Engineer: How does a small protein cover exposed aromatic and aliphatic side chains while also satisfying the charged groups, mostly acidic, scattered among them? That is the problem at this site on the molybdopterin synthase catalytic subunit from the Bacteroidota/Chlorobiota group.

The target sequence is: MVALTLNPIDIEAVVAKLITPASGGVNVFIGTTRNHSHGREVTLLEYEAFEPMAIELMGDLERRAHEQWPLHGVVLVHRLGKVSIGEASVVVGVSASHRKEAFEACRYLIDSLKKEVPVWKREHFADGTVEWSGENQKSQIKKQNKSKSEIKN

The starting design, a 65-residue minibinder, is: MEEIVEIEYKKYRITVIFRDDDIDIIVQREGGPKETFRFRKSDREELDRFPAFLNVLLDLVRRQQ

The two are predicted to dock like this:
């Protein structure tokens, strides 16, 4: 099951969906909202996505996970909109016969989701400033491999 | 003056159109509908939002290799 939601993620419901009589291993990763970014206090995150594209790519990840491991259940849920400190922004869950497949597939899914799915965030800081979480000076330096042709505004 | 950049990622064509007053990002899956995101240059919040959108798309393309 893959989903983008504006609502708080019901982690207990995710776990319940993954448990089956045949599953001996359930693994869940919960990405939570931290109160700091780059030495500044964060009070809120605000997530956006290219929603039809993000949902399809998340479904593709679910399918690829099933192709690599004999999984019983897969859950990929990412929250959109405003997410408070300590709340879950993303939940990835897998169930399998044994713990090895559950650990491997869960790691693969969260790493691949962060790498391949177009979701981004806006950070609200304690001083009232709001910034899009994107390329900083270090990230822009890493992009020197890209052409210096500019996207004109 | 209109400048157009086209990017392909998986089964998606992503078109960025730079105009005098706005920027469009058009995302279209093969055989699917277009989804358009417009960023008005006169709106500070929209103008600040555009680099975040673009950087996500460029990172996806870069990582595709």
């Amino acid at each position: 099951m893959v989903a983008l939601t504006l609502n708080p993620i019901d982690i207990e419901a995710v776990v319940a969906k993954l448990i089956t009589p045949a599953s001996g291993g359930v693994n869940v990763f919960i990405g939570t909202t931290r109160n700091h970014s780059h030495g500044r206090e964060v009070t809120l995150l605000e997530y956006e996505a290219f929603e039809p594209m993000a949902i399809e790519l998340m479904g593709d990840l679910e399918r690829r996970a099933h192709e690599q491991w004999p999984l019983h259940g897969v859950v990929l849920v990412h929250r959109l909109g405003k997410v408070s400190i300590g709340e879950a922004s993303v939940v990835v869950g897998v169930s399998a016969s044994h713990r090895k497949e559950a650990f491997e597939a869960c790691r693969y899914l969260i790493d691949s989701l962060k790498k391949e799915v177009p979701v981004w965030k806006r950070e609200h800081f304690a001083d009232g400033t709001v910034e899009w979480s994107g390329e900083n000076q270090k990230s822009q330096i890493k992009k020197q491999n890209k052409s210096k042709s500019e996207i004109k505004n | 003056m209109e400048e157009i950049v086209e990017i392909e990622y998986k089964k998606y064509r992503i078109t960025v159109i730079f105009r005098d007053d706005d920027i469009d990002i058009i995302v279209q899956r093969e055989g699917g509908p277009k989804e358009t995101f417009r960023f008005r240059k006169s709106d500070r919040e929209e103008l600040d939002r555009f680099p975040a959108f673009l950087n996500v798309l460029l990172d996806l393309v870069r990582r595709q290799q």

Analyst: Every structure and every effect on binding discussed here is computed, not measured. The binder's four-stranded sheet meets target Phe50, Pro52, Met53 and Glu56, while its helix lies against target Pro118, Trp120 and Trp132.

Engineer: What does Phe18→Glu do, on the binder's second strand?

Analyst: It scores about level with the starting design, which stays. Neither side chain keeps a steady contact with the target. The pose shifts and binder Asn55 comes against target Gln137, without evident benefit.

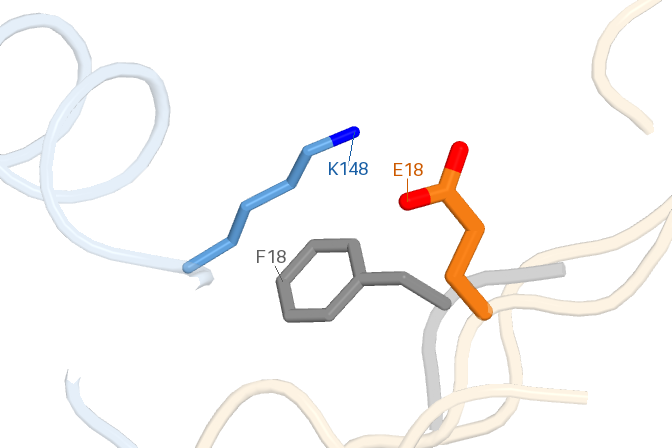
Phe18→Glu with the old binder laid onto the new pose, showing the old side chain in gray, the new in orange and target Lys148 in blue. Dashes in these pictures mark polar contacts in a single prediction; the description keeps to bonds found in a majority of the models.

Engineer: And Phe18→Lys/Asn55→Tyr/Arg62→Trp, spanning that strand and the helix?

Analyst: This mutant scores below the start and is dropped. None of the three original residues steadily touches the target, and the mutant has no reliable pose, so contacts do not explain the result.

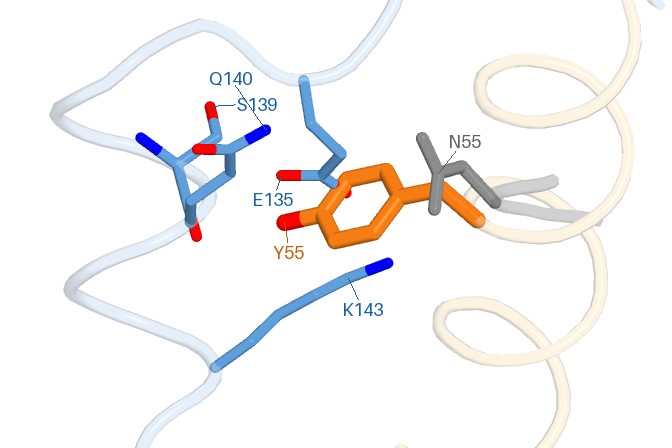
Asn55→Tyr laid onto the earlier pose, with target Glu135, Ser139, Gln140 and Lys143.

Engineer: What about Phe37→Lys, on the fourth strand?

Analyst: It is expected to be a much stronger binder and becomes the best design so far. The phenylalanine rests on target Phe50. Lysine keeps that contact, lies along target Glu48, forms a salt bridge with it, and hydrogen-bonds to the backbone of target Ala49. It probably suits this spot because its hydrocarbon stem can cover a ring while its charged tip reaches polar partners. The pose also shifts, bringing binder Glu35 to target Phe50 and the Glu51 backbone, while some packing elsewhere is lost.

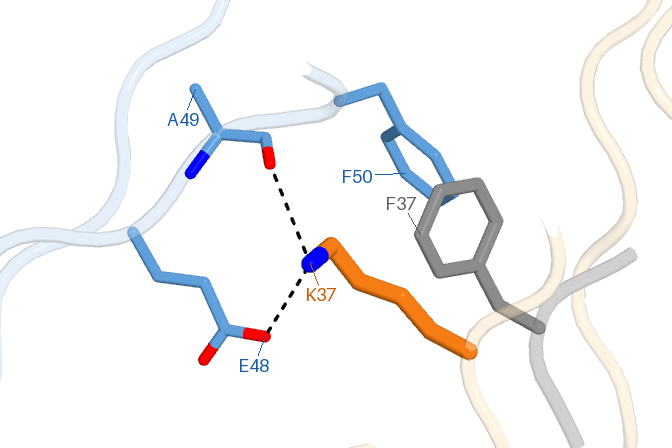
Phe37→Lys with target Glu48, Ala49 and Phe50.

Engineer: With Lys37 in place, how does Arg49→Val in the helix fare?

Analyst: It scores far below the best design so far, so arginine stays. Arginine pairs with target Glu48 and leans on Trp132, whereas valine touches target Trp132 and Ser133 but has no charge to offer. As the pose shifts, binder Lys37 loses its backbone hydrogen bond and binder Glu45 its salt bridge to target Arg122, so the cost may be spread over several positions.

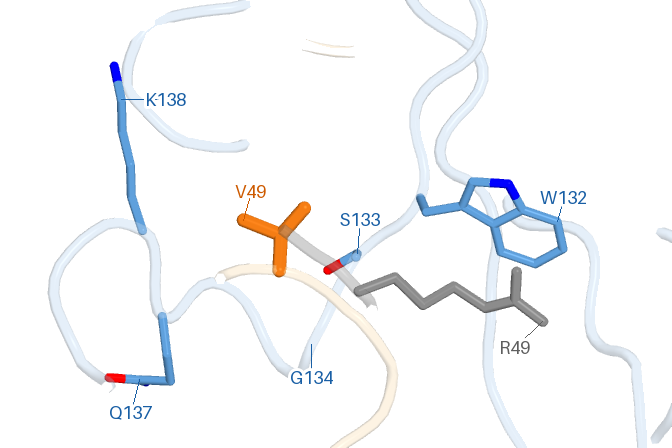
Arg49→Val with target Trp132 and Ser133, the old binder laid onto the new pose.

Engineer: Farther along the helix, what of Arg62→Gln?

Analyst: The calculation has no real preference, and the replacement is not kept. Neither residue makes a lasting contact with the target.

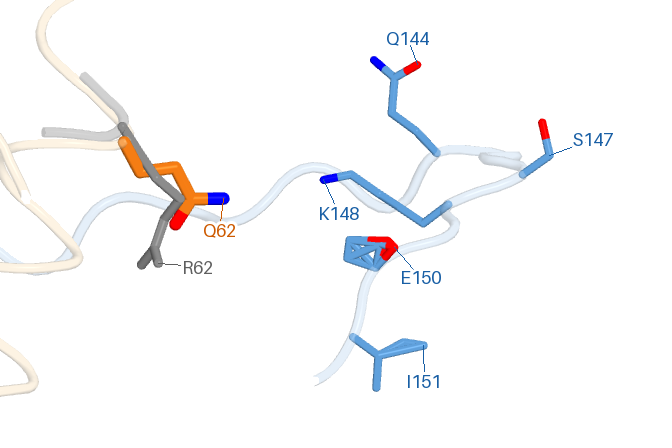
Arg62→Gln with target Gln144, Ser147, Lys148 and Glu150.

Engineer: And Glu45→Asp, also in the helix?

Analyst: That is favored by the calculation and joins Lys37 in the best design so far. Aspartate preserves the salt bridge to target Arg122 and adds a hydrogen bond to target Trp132. Being one methylene shorter, it may hold the carboxylate where both partners can use it.

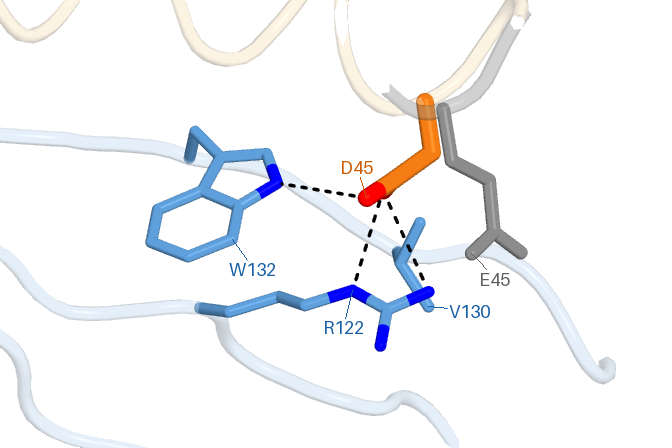
Glu45→Asp with target Arg122, Val130 and Trp132.

Engineer: How does Lys37→Arg compare?

Analyst: It is expected to be a weaker binder, so lysine remains. Arginine retains the salt bridge to target Glu48, the bond to the Ala49 backbone and the contact with Phe50, losing only the packing against Glu48. Its broad, flat tip may fit less well, though the contacts leave the reason uncertain.

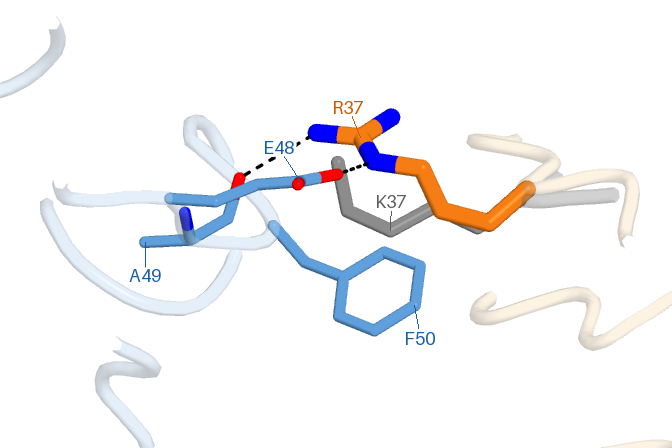
Lys37→Arg with target Glu48, Ala49 and Phe50.

Engineer: What happens with Arg49→Glu/Phe53→Ile/Val56→Asn, all in the helix?

Analyst: The mutant is strongly disfavored and is set aside. The original residues together cover target Glu48, Phe50, Pro118, Trp120 and Trp132. In a different pose, their replacements face a target helix: Glu49 pairs with target Arg64 but sits near Asp60, Ile53 touches target Met53 and Leu57, and Asn56 hydrogen-bonds to target Glu56. This mutant alone cannot separate their effects.

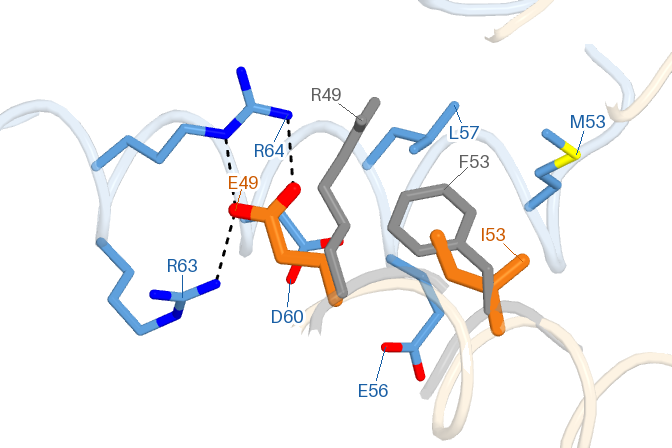
Phe53→Ile and Arg49→Glu with target Met53, Leu57, Asp60 and Arg64, the old binder laid onto the new pose.

Engineer: What about Val27→Ala/Asp48→Leu/Leu60→Glu, across the third strand and helix?

Analyst: It scores far below the best design so far and is not kept. The pose changes. Alanine still reaches target Phe50 but loses valine's contact with Met53, and glutamate gives up leucine's packing on target Glu116 and Pro118. Binder position 48 only grazes the target either way. Lost nonpolar coverage is a plausible cause.

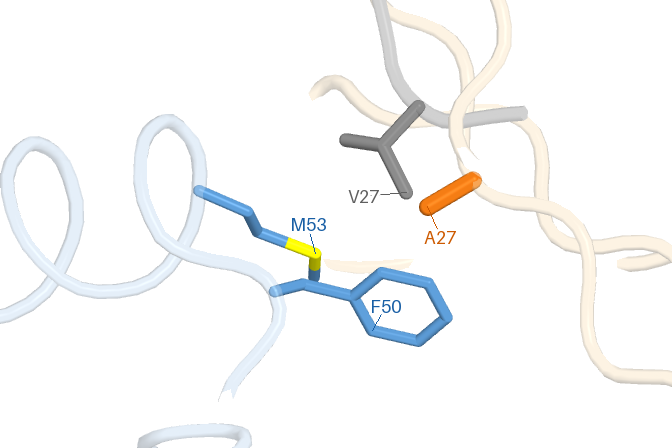
Val27→Ala with target Phe50 and Met53.

Engineer: And Lys10→Arg/Val27→Lys/Arg49→Val, which includes a loop position?

Analyst: It is expected to be a much weaker binder and is dropped. Beforehand, binder Lys10 meets target Leu57 and Glu116, Val27 covers target Phe50 and Met53, and Arg49 pairs with target Glu48. The mutant cannot be placed with confidence. Arg49→Val is already costly alone, and a charge at the nonpolar position 27 may add to that.

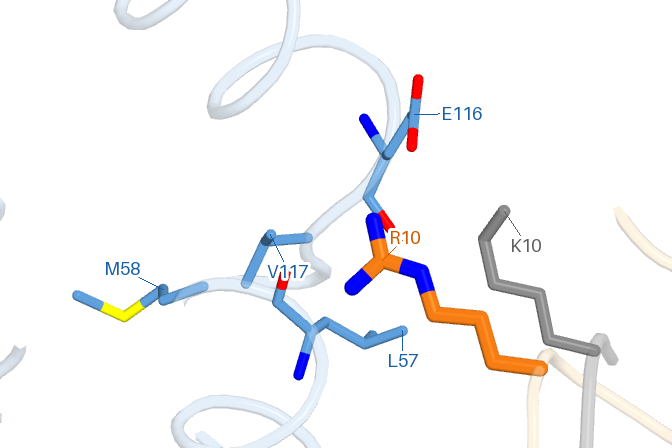
Lys10→Arg laid onto the earlier pose, with target Leu57, Met58, Glu116 and Val117.

Engineer: What does Arg49→Glu do by itself?

Analyst: The calculation strongly disfavors it, and arginine is retained. The contacts with target Glu48 and Trp132 disappear, and in a different pose the glutamate lies against target Asp60, another acid. Repulsion from Glu48 may unsettle the original arrangement. In this design, the reversal alone is enough for a large predicted loss.

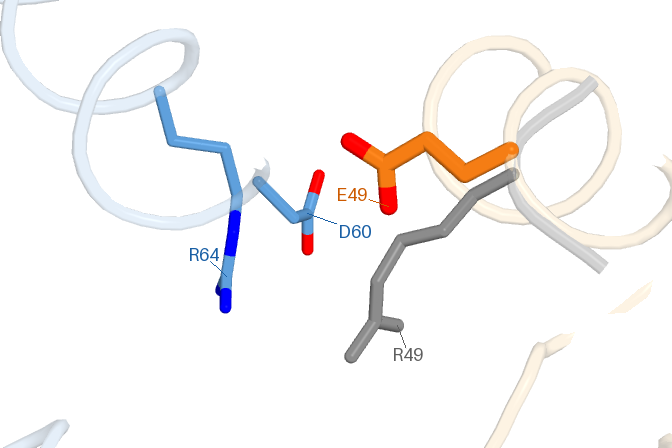
Arg49→Glu with target Asp60 and Arg64, the old binder laid onto the new pose.

Engineer: How about Ile7→Leu/Phe53→Val/Leu60→Met, in the first strand and helix?

Analyst: This mutant scores above the best design so far, and all three replacements carry forward. Position 7 has no steady target contact before or after. Valine keeps phenylalanine's contacts with target Phe50 and Trp120 but not Glu48 or Trp132. Methionine adds target Val117 to leucine's partners, Glu116 and Pro118. The pose shifts, so binder Tyr9 settles on target Met53 and Leu57, while binder Lys37 gains target Trp120 and loses its salt bridge. The nonpolar surfaces may fit together better, but no single replacement can take the credit.

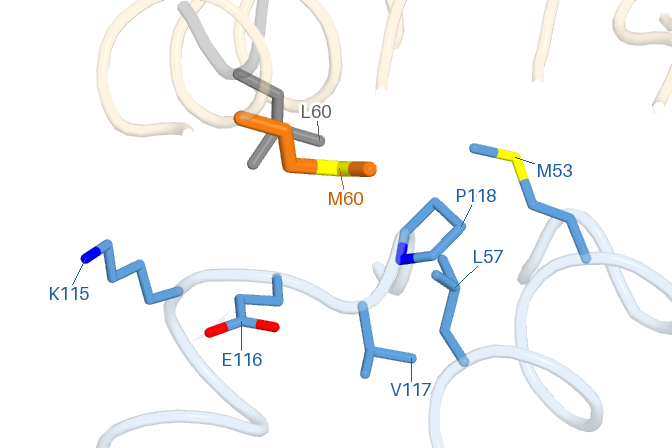
Leu60→Met with target Glu116, Val117 and Pro118.

Engineer: And Arg49→Glu on this background?

Analyst: Here it scores about the same as the best design so far, which keeps arginine. Glutamate loses the salt bridge and sits near the like charge of target Glu48, but stays on target Trp132 and hydrogen-bonds to Trp120. Binder Lys37 regains its salt bridge with Glu48 while releasing the target's Ala49 backbone. These exchanges may offset the repulsion, suggesting that the need for arginine depends on its surroundings.

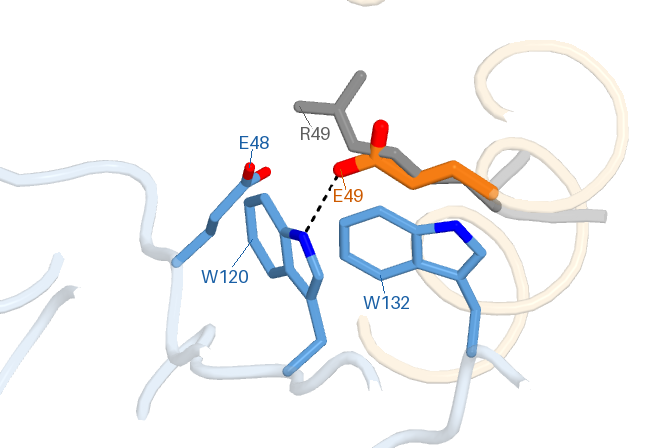
Arg49→Glu with target Glu48, Trp120 and Trp132.

Engineer: What comes of Glu35→Met/Asp48→Asn/Val53→Leu, in the fourth strand and helix?

Analyst: It is disfavored by the calculation and is not adopted. Binder Glu35 lies on target Phe50 and Pro52 and bonds to the Glu51 backbone, whereas methionine, in a different pose, meets target Glu116, Pro118 and Lys138. Binder position 53 moves from target Phe50 and Trp120 to Met53 and Glu56, and position 48 loses its faint touch on target Trp132. The missing backbone bond may matter, though its effect is not isolated.

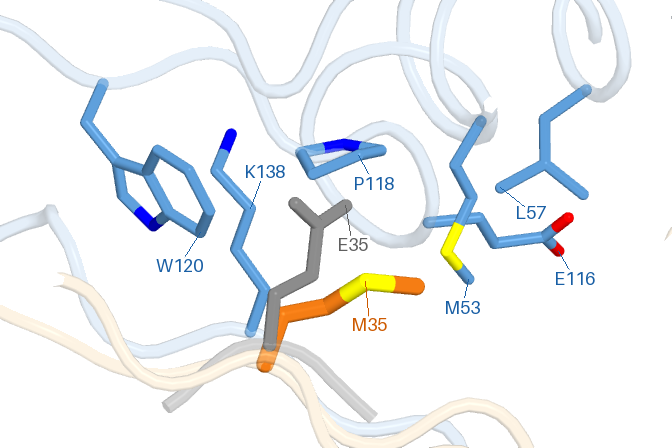
Glu35→Met with target Glu116, Pro118 and Lys138, the old binder laid onto the new pose.

Engineer: Where does Lys10→Arg/Ile25→Lys/Arg49→Leu land?

Analyst: It scores far below the best design so far, which stands. No dependable pose emerges. In the unchanged design, binder Ile25 on the third strand touches target Phe50, while Lys10 and Arg49 pair with target Glu116 and Glu48. Burying a charge in place of isoleucine could be costly, as could removing a salt bridge.

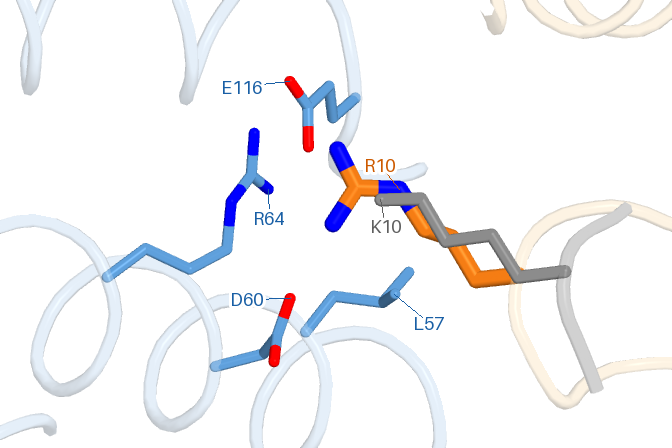
Lys10→Arg laid onto the earlier pose, with target Leu57, Asp60, Arg64 and Glu116.

Engineer: And Tyr9→Arg/Tyr12→Lys/Lys37→Val, all in the sheet?

Analyst: A much weaker binder is expected, so none is kept. Both tyrosines cover target Met53, Tyr12 hydrogen-bonds to target Glu56, and Lys37 bonds to the target's Ala49 backbone. The mutant's placement is too uncertain to describe, but it lacks both rings and valine's side chain cannot hydrogen-bond, which may explain the loss.

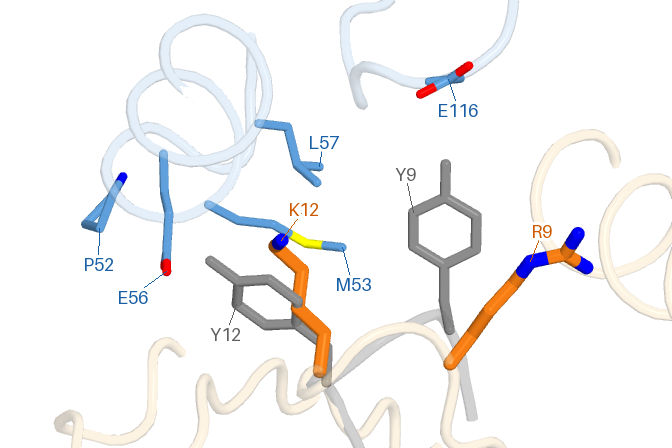
Tyr12→Lys and Tyr9→Arg laid onto the earlier pose, with target Met53, Glu56, Leu57 and Glu116.

Engineer: What about Tyr9→Lys/Glu35→Lys/Gln65→Tyr, in the sheet and at the chain's end?

Analyst: It is heavily disfavored and is discarded. The binder sits differently, and Lys9 keeps none of tyrosine's contacts with target Met53, Leu57 and the Glu116 backbone. Position 35 leaves target Phe50 and Pro52 for Val117, Pro118, Trp120 and the Lys114 backbone. Position 65 has no steady contact either way, so the two lysines are the likelier causes.

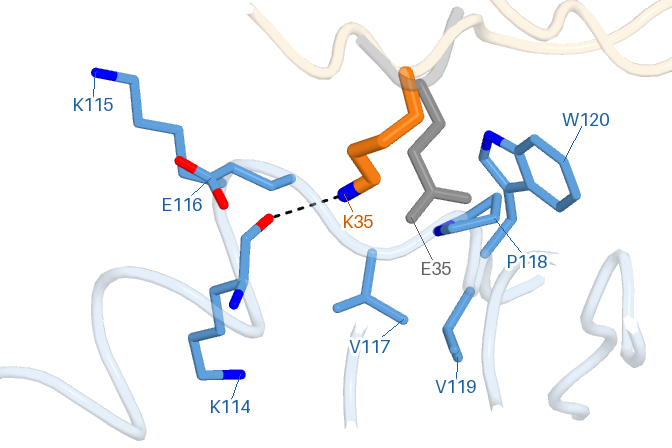
Glu35→Lys with target Lys114, Val117, Pro118 and Trp120, the old binder laid onto the new pose.

Engineer: And Tyr9→Lys alone?

Analyst: It scores below the best design so far, by less than the triple mutant does, and tyrosine stays. Lysine again finds no stable partner. The shifted pose adds a salt bridge from binder Arg29 to target Asp60, but breaks the links from binder Lys10 to target Glu116 and from binder Tyr12 to target Glu56. The ring probably helps to seat its neighbors.

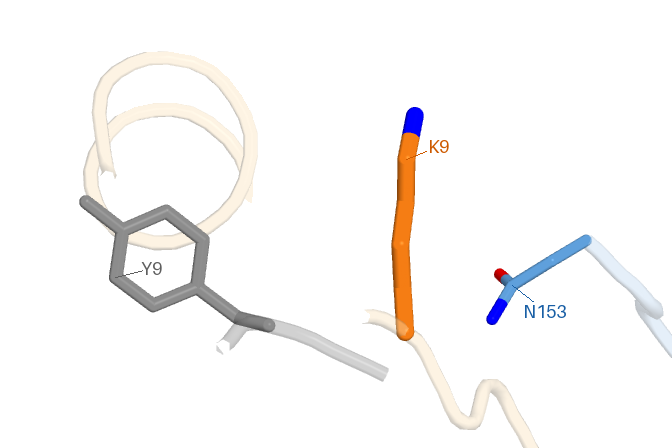
Tyr9→Lys with target Asn153, the old binder laid onto the new pose.

Engineer: Which design is best overall?

Analyst: The one carrying Ile7→Leu/Phe37→Lys/Glu45→Asp/Phe53→Val/Leu60→Met. It is expected to be a much stronger binder than the start, and its interface is predicted with confidence.

Its sequence is: MEEIVELEYKKYRITVIFRDDDIDIIVQREGGPKETKRFRKSDRDELDRFPAVLNVLLDMVRRQQ

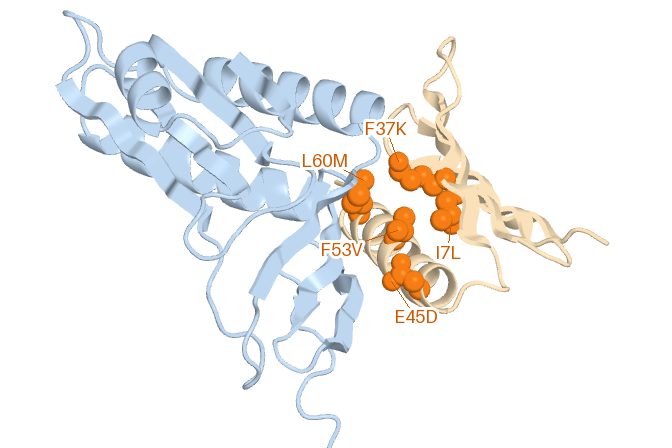
The whole final complex, with the target pale blue, the binder pale orange and side chains that differ from the start as orange spheres.

Engineer: So what does this target want from a binder?

Analyst: The predictions favor nonpolar coverage bordered by well-placed polar groups. Binder Ile25, Val27, Val53 and Leu57 gather around target Phe50, binder Val56 and Met60 cover target Pro118, and tyrosines at 9 and 12 cover target Met53 while making hydrogen bonds. Single replacements support lysine at 37, which spans target Phe50 and the Ala49 backbone, and aspartate at 45, which links target Arg122 and Trp132. Binder Glu35 adds a backbone hydrogen bond, and binder Arg49 pairs with target Glu48, although one background tolerates glutamate at 49.

The predictions argue against lysine at 9, phenylalanine or arginine at 37, and valine at 49. Charges at the nonpolar positions 25, 27 and 60 also look unfavorable, though that evidence comes only from combined replacements. Despite the site's many acids, added positive charge appears to help only where the side chain also fits the surface and reaches a partner.